# Reading side-chain swaps in a minibinder against a nucleotidyltransferase domain-containing protein

An arginine juts from a strand of the target, a nucleotidyltransferase domain-containing protein from Bacillaceae. It offers a partner several kinds of chemistry at once: a positively charged tip, a long hydrocarbon stem and a backbone able to pair with another strand. Its partner here is a 64-residue minibinder.

Target sequence: MKLENWRKALETFLKDWQGRDEVVGALVCGSYVTGHPSERSDIDVHIILSNDVTWRERGNQIIDGFLIEYFANPPGQIRHYFQDDFNKHRTMSMVQFQTEEILFDYTGIIKELKLEAYGWLKKNY

Starting binder sequence: PPPRRMERVRRVSVYDRAGRRVVLDGPSAFTDEFDAEAWAAAYTRRYRPLGYRVVLVSTMEPVQ

In silico complex, binder last:
């Protein structure tokens, strides 16, 4: 269970998602990405769905001993989280999205959403 | 054409280690997000230690 094995577990998890036409990008965060993992660390994955998707999903899965937690959202839902946080004087969704690392971005939508998150953060302060 | 009447439904599913759907002993479909989250958490506490997957899907469905 070495640090390189978490990348293989992540790749295995993503393989099923990346084959779906409605999946346009993904991001990752968590202590493995920051380089400070522990025995209880997890891998947090945010799957970005195409604009026309009306469903969203979340779950968790253990692959090769690693806990993967994931959220699959269309961009409209992510924008809703930004707006909702702004309305409540909170910044967590924008900050998290800004700091998540891109795994892939087939349409440029993640780049666009990061710019939007940054825009919200400037307004709040 | 006029839009169909739609509602958001949240569904919890549990899959065993072989990927087979587990028949749940409680509710699995919800219109209330708080109820869906609470039950998903309860199923997670019960089933994740067994190596099972707990999945919560939110989708728009026709009222009928």
């Amino acid at each position: 269970m070495k640090l390189e094995n978490w990348r293989k577990a992540l790749e295995t998890f993503l393989k099923d998602w990346q084959g779906r036409d409605e999946v346009v990008g993904a991001l990752v965060c968590g202590s493995y990405v920051t380089g400070h993992p522990s025995e209880r660390s997890d891998i947090d994955v945010h799957i970005i769905l195409s604009n026309d998707v009306t469903w969203r999903e979340r779950g968790n899965q253990i692959i090769d001993g690693f806990l993967i937690e994931y959220f699959a959202n269309p961009p409209g839902q992510i924008r809703h989280y930004f707006q909702d946080d702004f309305n409540k004087h909170r910044t967590m969704s924008m900050v998290q999205f800004q700091t998540e690392e891109i795994l892939f971005d087939y349409t440029g939508i993640i780049k666009e959403l990061k710019l939007e998150a940054y825009g919200w953060l400037k307004k709040n302060y | 054409p006029p839009p169909r009447r739609m509602e958001r439904v949240r569904r919890v599913s549990v899959y065993d280690r072989a990927g087979r759907r587990v028949v749940l002993d409680g509710p699995s479909a919800f219109t209330d997000e708080f109820d869906a989250e609470a039950w998903a958490a309860a199923y997670t506490r019960r089933y994740r230690p067994l190596g099972y997957r707990v999945v919560l899907v939110s989708t728009m469905e026709p009222v009928q």

All the structures and outcomes described here are computed predictions, and none is a measurement.

That arginine is target Arg58. In the starting design, the binder's second strand runs alongside it, with binder Leu56 and Ser58 making backbone hydrogen bonds to target Arg58 and Arg56, respectively. The binder's first helix brings Glu37 to target Arg58, while its first strand places Arg8 and Arg10 near target Arg56. Each mutant is made from the best design so far, called the parent, and ranked against it.

## E37K

Adding E37K to the binder should make binding weaker, according to the prediction. Glu37, on the first helix, forms a salt bridge with target Arg58. Lysine reverses the charge, and the mutant cannot be placed on the target with confidence. Repulsion from the arginine is the likely cause, and the starting design remains the parent.

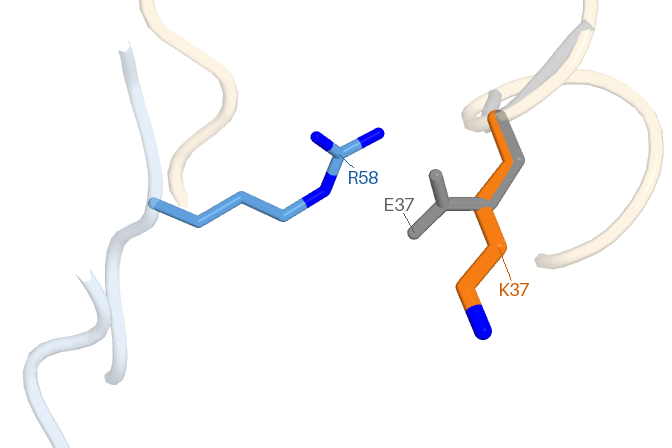
E37K is laid onto the parent's pose beside target Arg58, with the old side chain in gray, the new one in orange and the target residue in blue. Throughout, dashed lines are the polar contacts of just the one model drawn; the text counts only contacts that most of the models share.

## R10Y+A40F

R10Y+A40F in the binder, when compared with the parent, produces much tighter predicted binding. On the first helix, Ala40 hardly reaches target Arg58, whereas Phe40 lies against both Arg58 and Gly59. Glycine has no side chain, which plausibly leaves room for a flat ring. On the first strand, Tyr10 only grazes target Arg56, but it removes a positive charge from that arginine's neighborhood.

Elsewhere, binder Thr44 gains a hydrogen bond to target Asn60, and binder Arg53 gains a salt bridge to target Glu57 and a hydrogen bond to Tyr70. This comparison cannot divide the credit between the swaps, and both pass into the new parent.

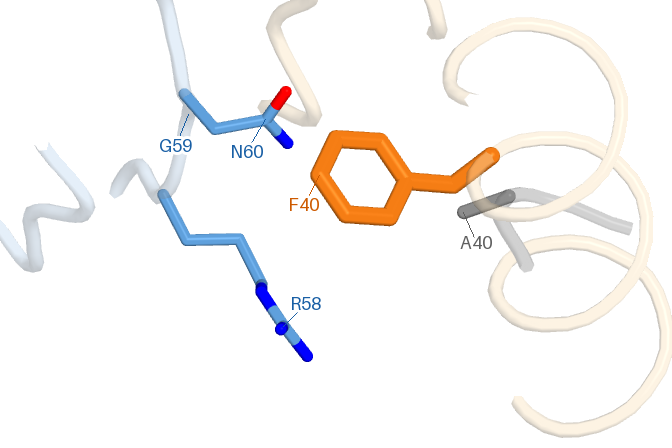
A40F is shown with target Arg58, Gly59 and Asn60.

## R53E

Benchmarked against the parent, the R53E mutant ranks lower for predicted binding. Arg53, on the second strand, pairs with target Glu57, rests against Gln61 and hydrogen-bonds to Tyr70. Glu53 merely brushes target Asn60, Gln61 and Tyr70, and an acid may be unwelcome near Glu57. Binder Arg48 also loses its hold on target Asn60, although binder Arg8 gains a hydrogen bond to the backbone of target Thr54. The parent keeps Arg53.

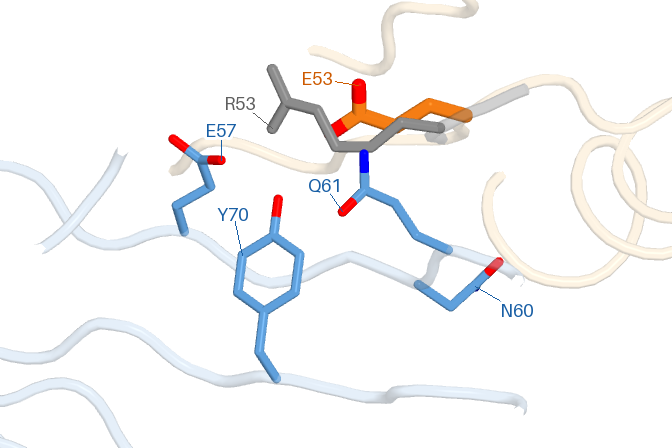
R53E is shown with target Glu57, Asn60, Gln61 and Tyr70.

## M60L

The thing to know about M60L is that it leaves the predicted interaction with the target about the same. Methionine and leucine at this second-strand position both make only glancing contact with target Thr54, so there seems little to gain or lose. Met60 stays.

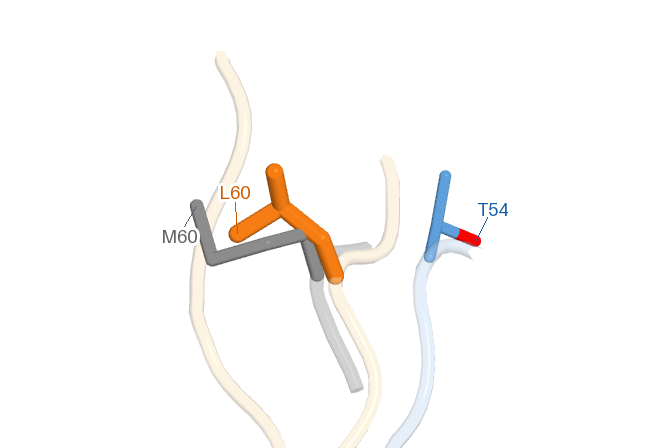
M60L is shown beside target Thr54.

## F40S

Adding F40S to the binder is expected to make binding much weaker. The ring that covers target Arg58 and Gly59 gives way to a small polar group with no lasting contact. The bonds from binder Thr44 to target Asn60 and from binder Arg53 to target Glu57 and Tyr70 disappear too. This single swap isolates the value of Phe40, which is retained, and suggests that its packing helps seat the surrounding interface.

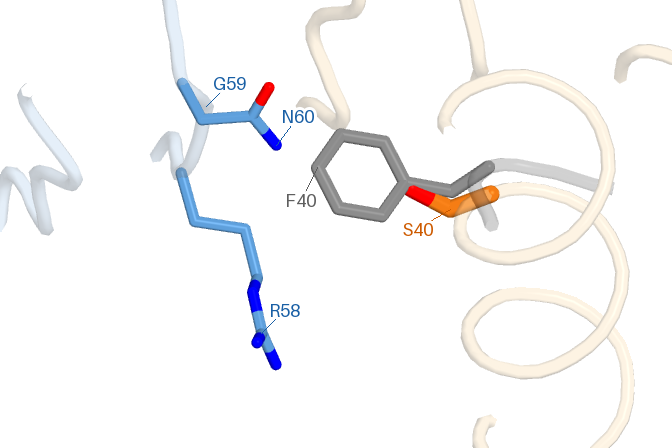
F40S is shown with target Arg58, Gly59 and Asn60.

## E37W

Compared with the parent, E37W produces much looser binding in the model. Tryptophan leans against target Arg58 but cannot replace the glutamate's salt bridge. Binder Arg48 also loses its hydrogen bond to target Asn60, and binder Arg53 its bonds to target Glu57 and Tyr70. A ring suits position 40, yet position 37 appears to need negative charge to engage the same arginine. The swap is dropped.

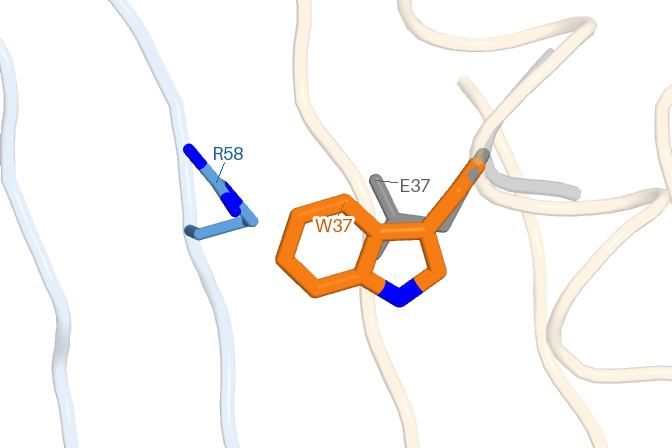
E37W is shown beside target Arg58.

## L56D

Benchmarked against the parent, the L56D mutant ranks far lower for predicted binding. Leu56, on the second strand, pairs its backbone with target Arg58 and packs against that residue. With aspartate, no reliable bound arrangement emerges. An acid beside an arginine sounds attractive, but aspartate is short, offers little nonpolar surface and tends to disfavor strands, any of which could undermine the pairing. Leu56 stays.

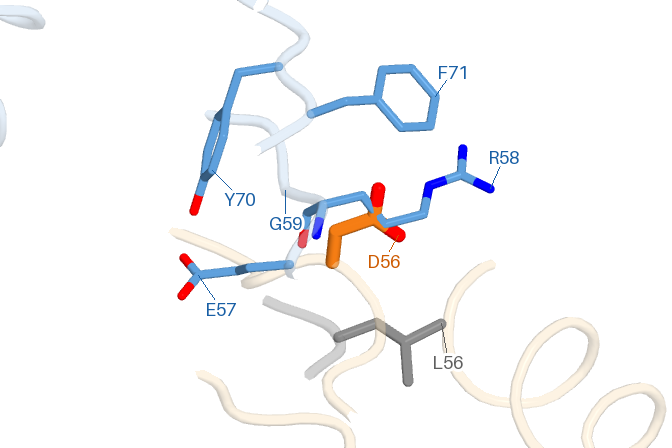
L56D is laid onto the parent's pose near target Glu57, Arg58, Gly59, Tyr70 and Phe71.

## F40N+S58V

The thing to know about F40N+S58V is that it weakens the modelled interaction. Asn40 only skims target Arg58, giving up the ring's packing, and binder Thr44 loses its hydrogen bond to target Asn60. On the second strand, Val58 keeps serine's backbone bond and packing with target Arg56. Given F40S, the missing ring is the likelier cause, though the swaps are not separated here. Neither is kept.

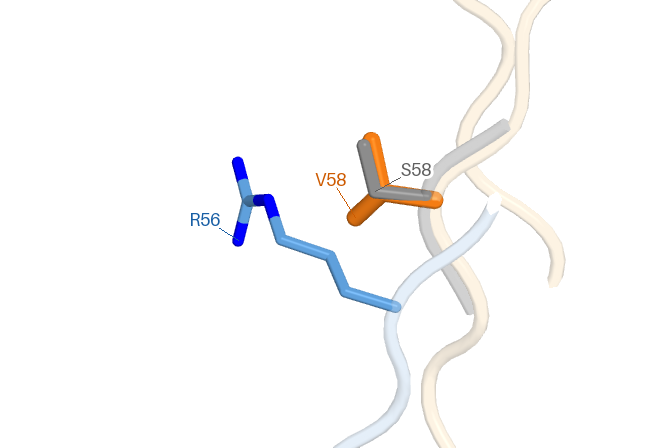
S58V is shown beside target Arg56.

## F34A+E37D

Adding F34A+E37D to the binder is predicted to make binding tighter. Both positions lie on the first helix. Asp37 preserves the salt bridge to target Arg58 with a shorter side chain, while neither phenylalanine nor alanine at position 34 touches the target consistently. Binder Arg48 gains a salt bridge to target Glu69.

The shorter acid or the loss of bulk might let the helix settle differently, but the contacts do not say which matters. This mutant becomes the parent.

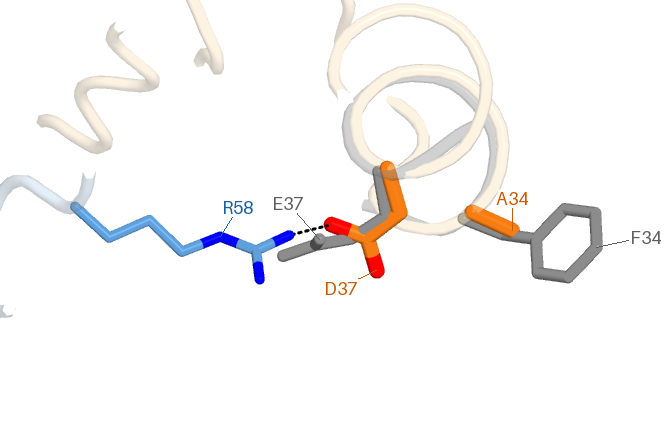
E37D and F34A are shown with target Arg58.

## R53Q+L56P

R53Q+L56P, when compared with the new parent, produces much looser predicted binding. No dependable pose remains to inspect. Glutamine removes the charge that binder Arg53 offers target Glu57. Proline lacks the backbone hydrogen used in strand pairing, so it probably disrupts the link from binder position 56 to target Arg58. Either swap may contribute, and both are discarded.

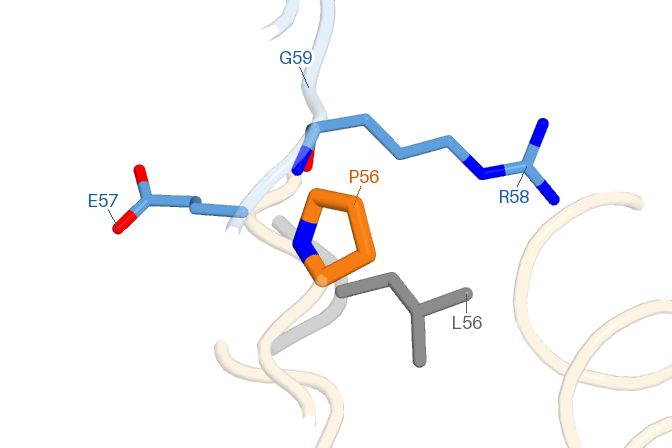
L56P is laid onto the parent's pose beside target Glu57, Arg58 and Gly59.

## R8D+L56E

Benchmarked against the parent, R8D+L56E ranks about equally for predicted binding. Asp8 removes a positive charge near target Arg56 but finds no steady partner. Glu56 keeps the backbone bond and packing with target Arg58 and adds a salt bridge to it, while binder Arg48 loses its bridge to target Glu69.

The contrast with L56D is instructive, even with a second swap present. Glutamate has the same charge as aspartate but is longer and more comfortable in a strand, which may explain why it is tolerated. The parent is unchanged.

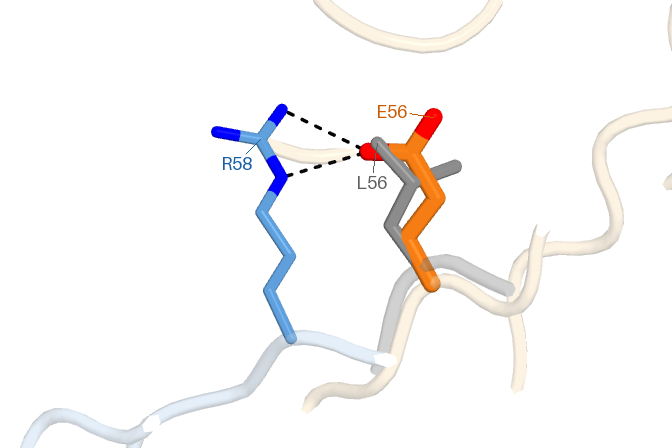
L56E is shown beside target Arg58.

## D37Q+R53V

The thing to know about D37Q+R53V is that it weakens the predicted interaction. Gln37 offers target Arg58 a hydrogen bond in place of a salt bridge. Val53 still rests on target Gln61 but cannot bond to Glu57 or Tyr70 as arginine does. Each swap gives up a charge pair, so both may share in the loss, and neither is carried forward.

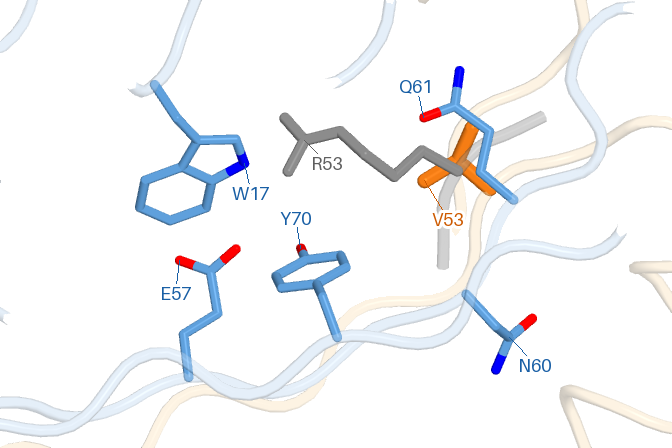
R53V is shown with target Trp17, Glu57, Asn60, Gln61 and Tyr70.

## T44D+R53T

Adding T44D+R53T to the binder is expected to make binding weaker. On the first helix, Asp44 keeps the hydrogen bond to target Asn60 and adds packing there. Thr53, however, trades arginine's contacts for a light touch on target Asn60 and Gln61. Binder Arg48 loses its packing on target Asn60 and its bridge to Glu69, and binder Ser58 its packing on target Arg56. Shortening residue 53 is a plausible cause, though it is not isolated. The parent stands.

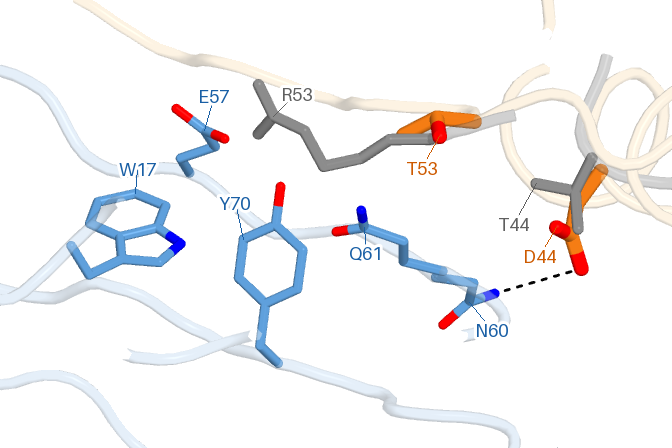
R53T and T44D are shown with target Trp17, Glu57, Asn60, Gln61 and Tyr70.

## R48A

R48A in the binder, when compared with the parent, produces roughly equivalent predicted binding. Arg48, on the first helix, hydrogen-bonds to target Asn60, lies across Asn60, Ile62 and Leu67, and pairs with Glu69. Alanine scarcely reaches Asn60 and Ile62, and binder Arg53 also loses its bonds to target Glu57 and Tyr70.

The contacts do not explain why so much can go at no clear cost, a reminder that a well-connected residue need not be essential. With no gain from the swap, Arg48 stays.

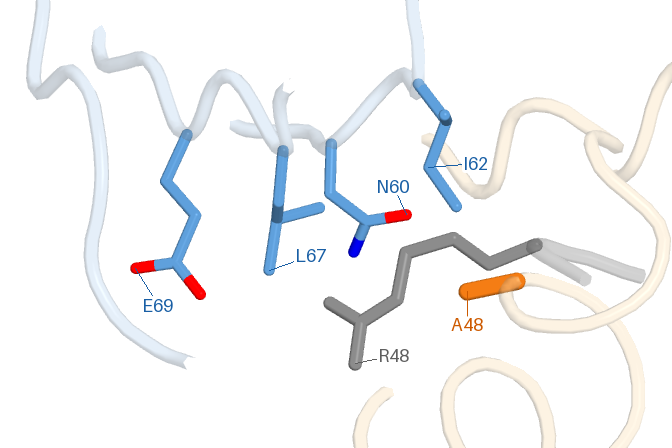
R48A is shown with target Asn60, Ile62, Leu67 and Glu69.

## F40A+M60L

Benchmarked against the parent, F40A+M60L ranks lower for computed binding. Ala40 loses the ring's packing on target Arg58 and Gly59, and binder Arg53 lets go of target Glu57 and Tyr70. Leu60, like methionine, only grazes target Thr54. Since M60L alone is neutral in the earlier parent, the loss probably comes from position 40. Neither swap is kept.

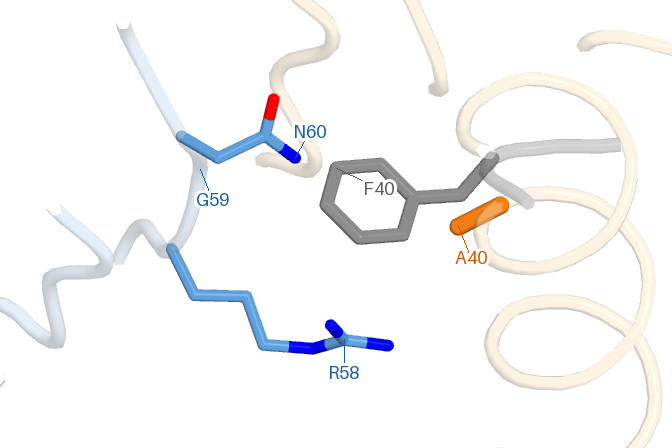
F40A is shown with target Arg58, Gly59 and Asn60.

## V55I+S58D

The thing to know about V55I+S58D is that it leaves predicted binding essentially unchanged. On the second strand, Ile55 sits against target Glu57 as valine does. Asp58 keeps the backbone bond and packing with target Arg56 and adds a salt bridge to it. Meanwhile, binder Arg48 loses its bridge to target Glu69, and binder Arg53 its bonds to target Glu57 and Tyr70. Gains and losses may cancel, and the parent is retained.

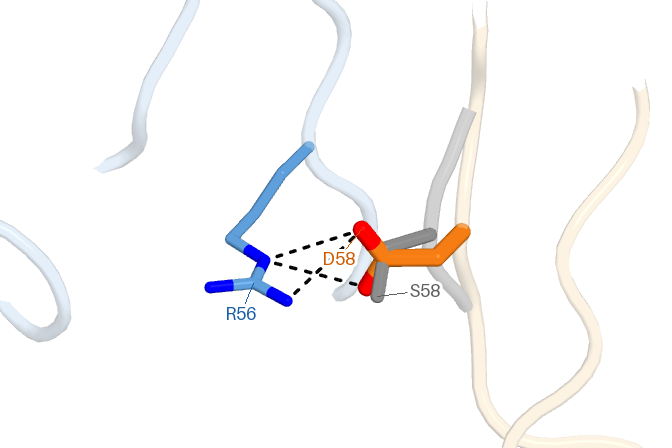
S58D is shown beside target Arg56.

## L56N+S58T

Adding L56N+S58T to the binder is predicted to make binding much weaker. In the parent, these positions pair with the backbones of target Arg58 and Arg56, but the mutant has no trustworthy placement. Threonine generally suits strands, whereas asparagine is short and polar like aspartate. Suspicion therefore falls on position 56, without proof. Both swaps are dropped.

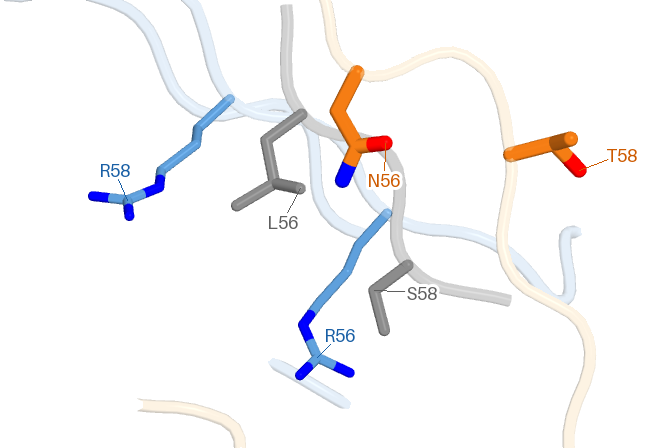
S58T and L56N are laid onto the parent's pose beside target Arg56 and Arg58.

## S58F

S58F in the binder, when compared with the parent, produces tighter predicted binding. Phe58 retains the backbone bond and packing with target Arg56 and extends its contact to Glu57. The ring probably helps by covering the hydrocarbon portions of these charged residues. The gain comes even though binder Arg48 loses its bridge to target Glu69 and binder Arg53 its bonds to target Glu57 and Tyr70. This mutant becomes the parent.

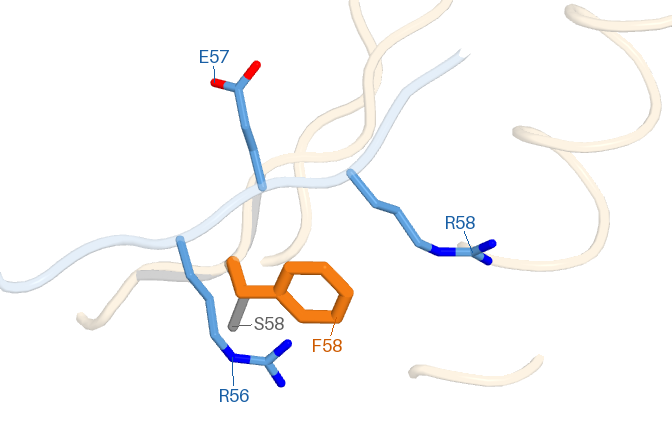
S58F is shown with target Arg56, Glu57 and Arg58.

## G51S+L56A

Benchmarked against this parent, G51S+L56A ranks far lower for predicted binding. Binder Gly51, in a loop, makes a backbone hydrogen bond to target Gln61, and binder Leu56 holds target Arg58. The mutant yields no convincing complex. Serine may strain a loop shape that glycine allows, while alanine removes most of leucine's packing surface. The effects cannot be separated, and neither swap is kept.

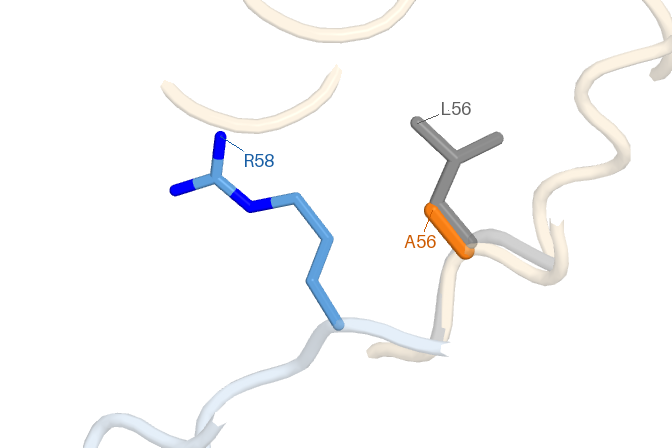
L56A is shown with target Arg58.

## R10Y+F34A+E37D+A40F+S58F

The best design of the series carries these five swaps. It ranks far above the start for predicted binding, and its interface is modelled with confidence.

Final binder sequence: PPPRRMERVYRVSVYDRAGRRVVLDGPSAFTDEADADAWFAAYTRRYRPLGYRVVLVFTMEPVQ

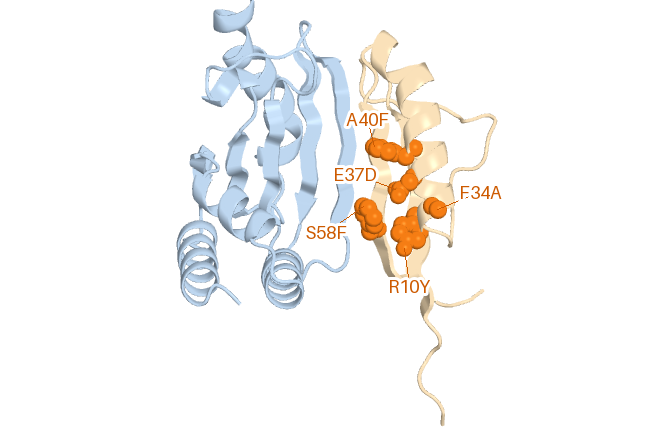
The whole final complex is shown with the target in pale blue, the binder in pale orange and the side chains that differ from the start as orange spheres.

## What this target wants from a binder

The predictions favor a binder strand paired with the target's, with binder Val54, Leu56 and Phe58 bonded backbone to backbone with target Asn60, Arg58 and Arg56. Binder position 56 appears to need a strand-compatible side chain long enough to pack, such as leucine or, alongside R8D, glutamate. Avoid aspartate there, and distrust asparagine, alanine and proline, each seen only with a second swap. Binder position 58 seems more tolerant, with phenylalanine preferred to serine.

Around target Arg58, the predictions favor an acid at binder position 37 and phenylalanine at position 40, its ring extending over target Gly59. Avoid lysine or tryptophan at 37 and small or polar residues at 40.

Arginine is the preferred choice at binder position 53, against target Gln61. Every mutant replacing it ranks lower, although its salt bridge is absent from the best design. Removing positive charge near target Arg56 may help but is never tested alone, while binder positions 48 and 60 tolerate the swaps tried. Overall, the predictions favor preserving the strand pairing and the acid beside target Arg58, then laying aromatic side chains along the target's strand.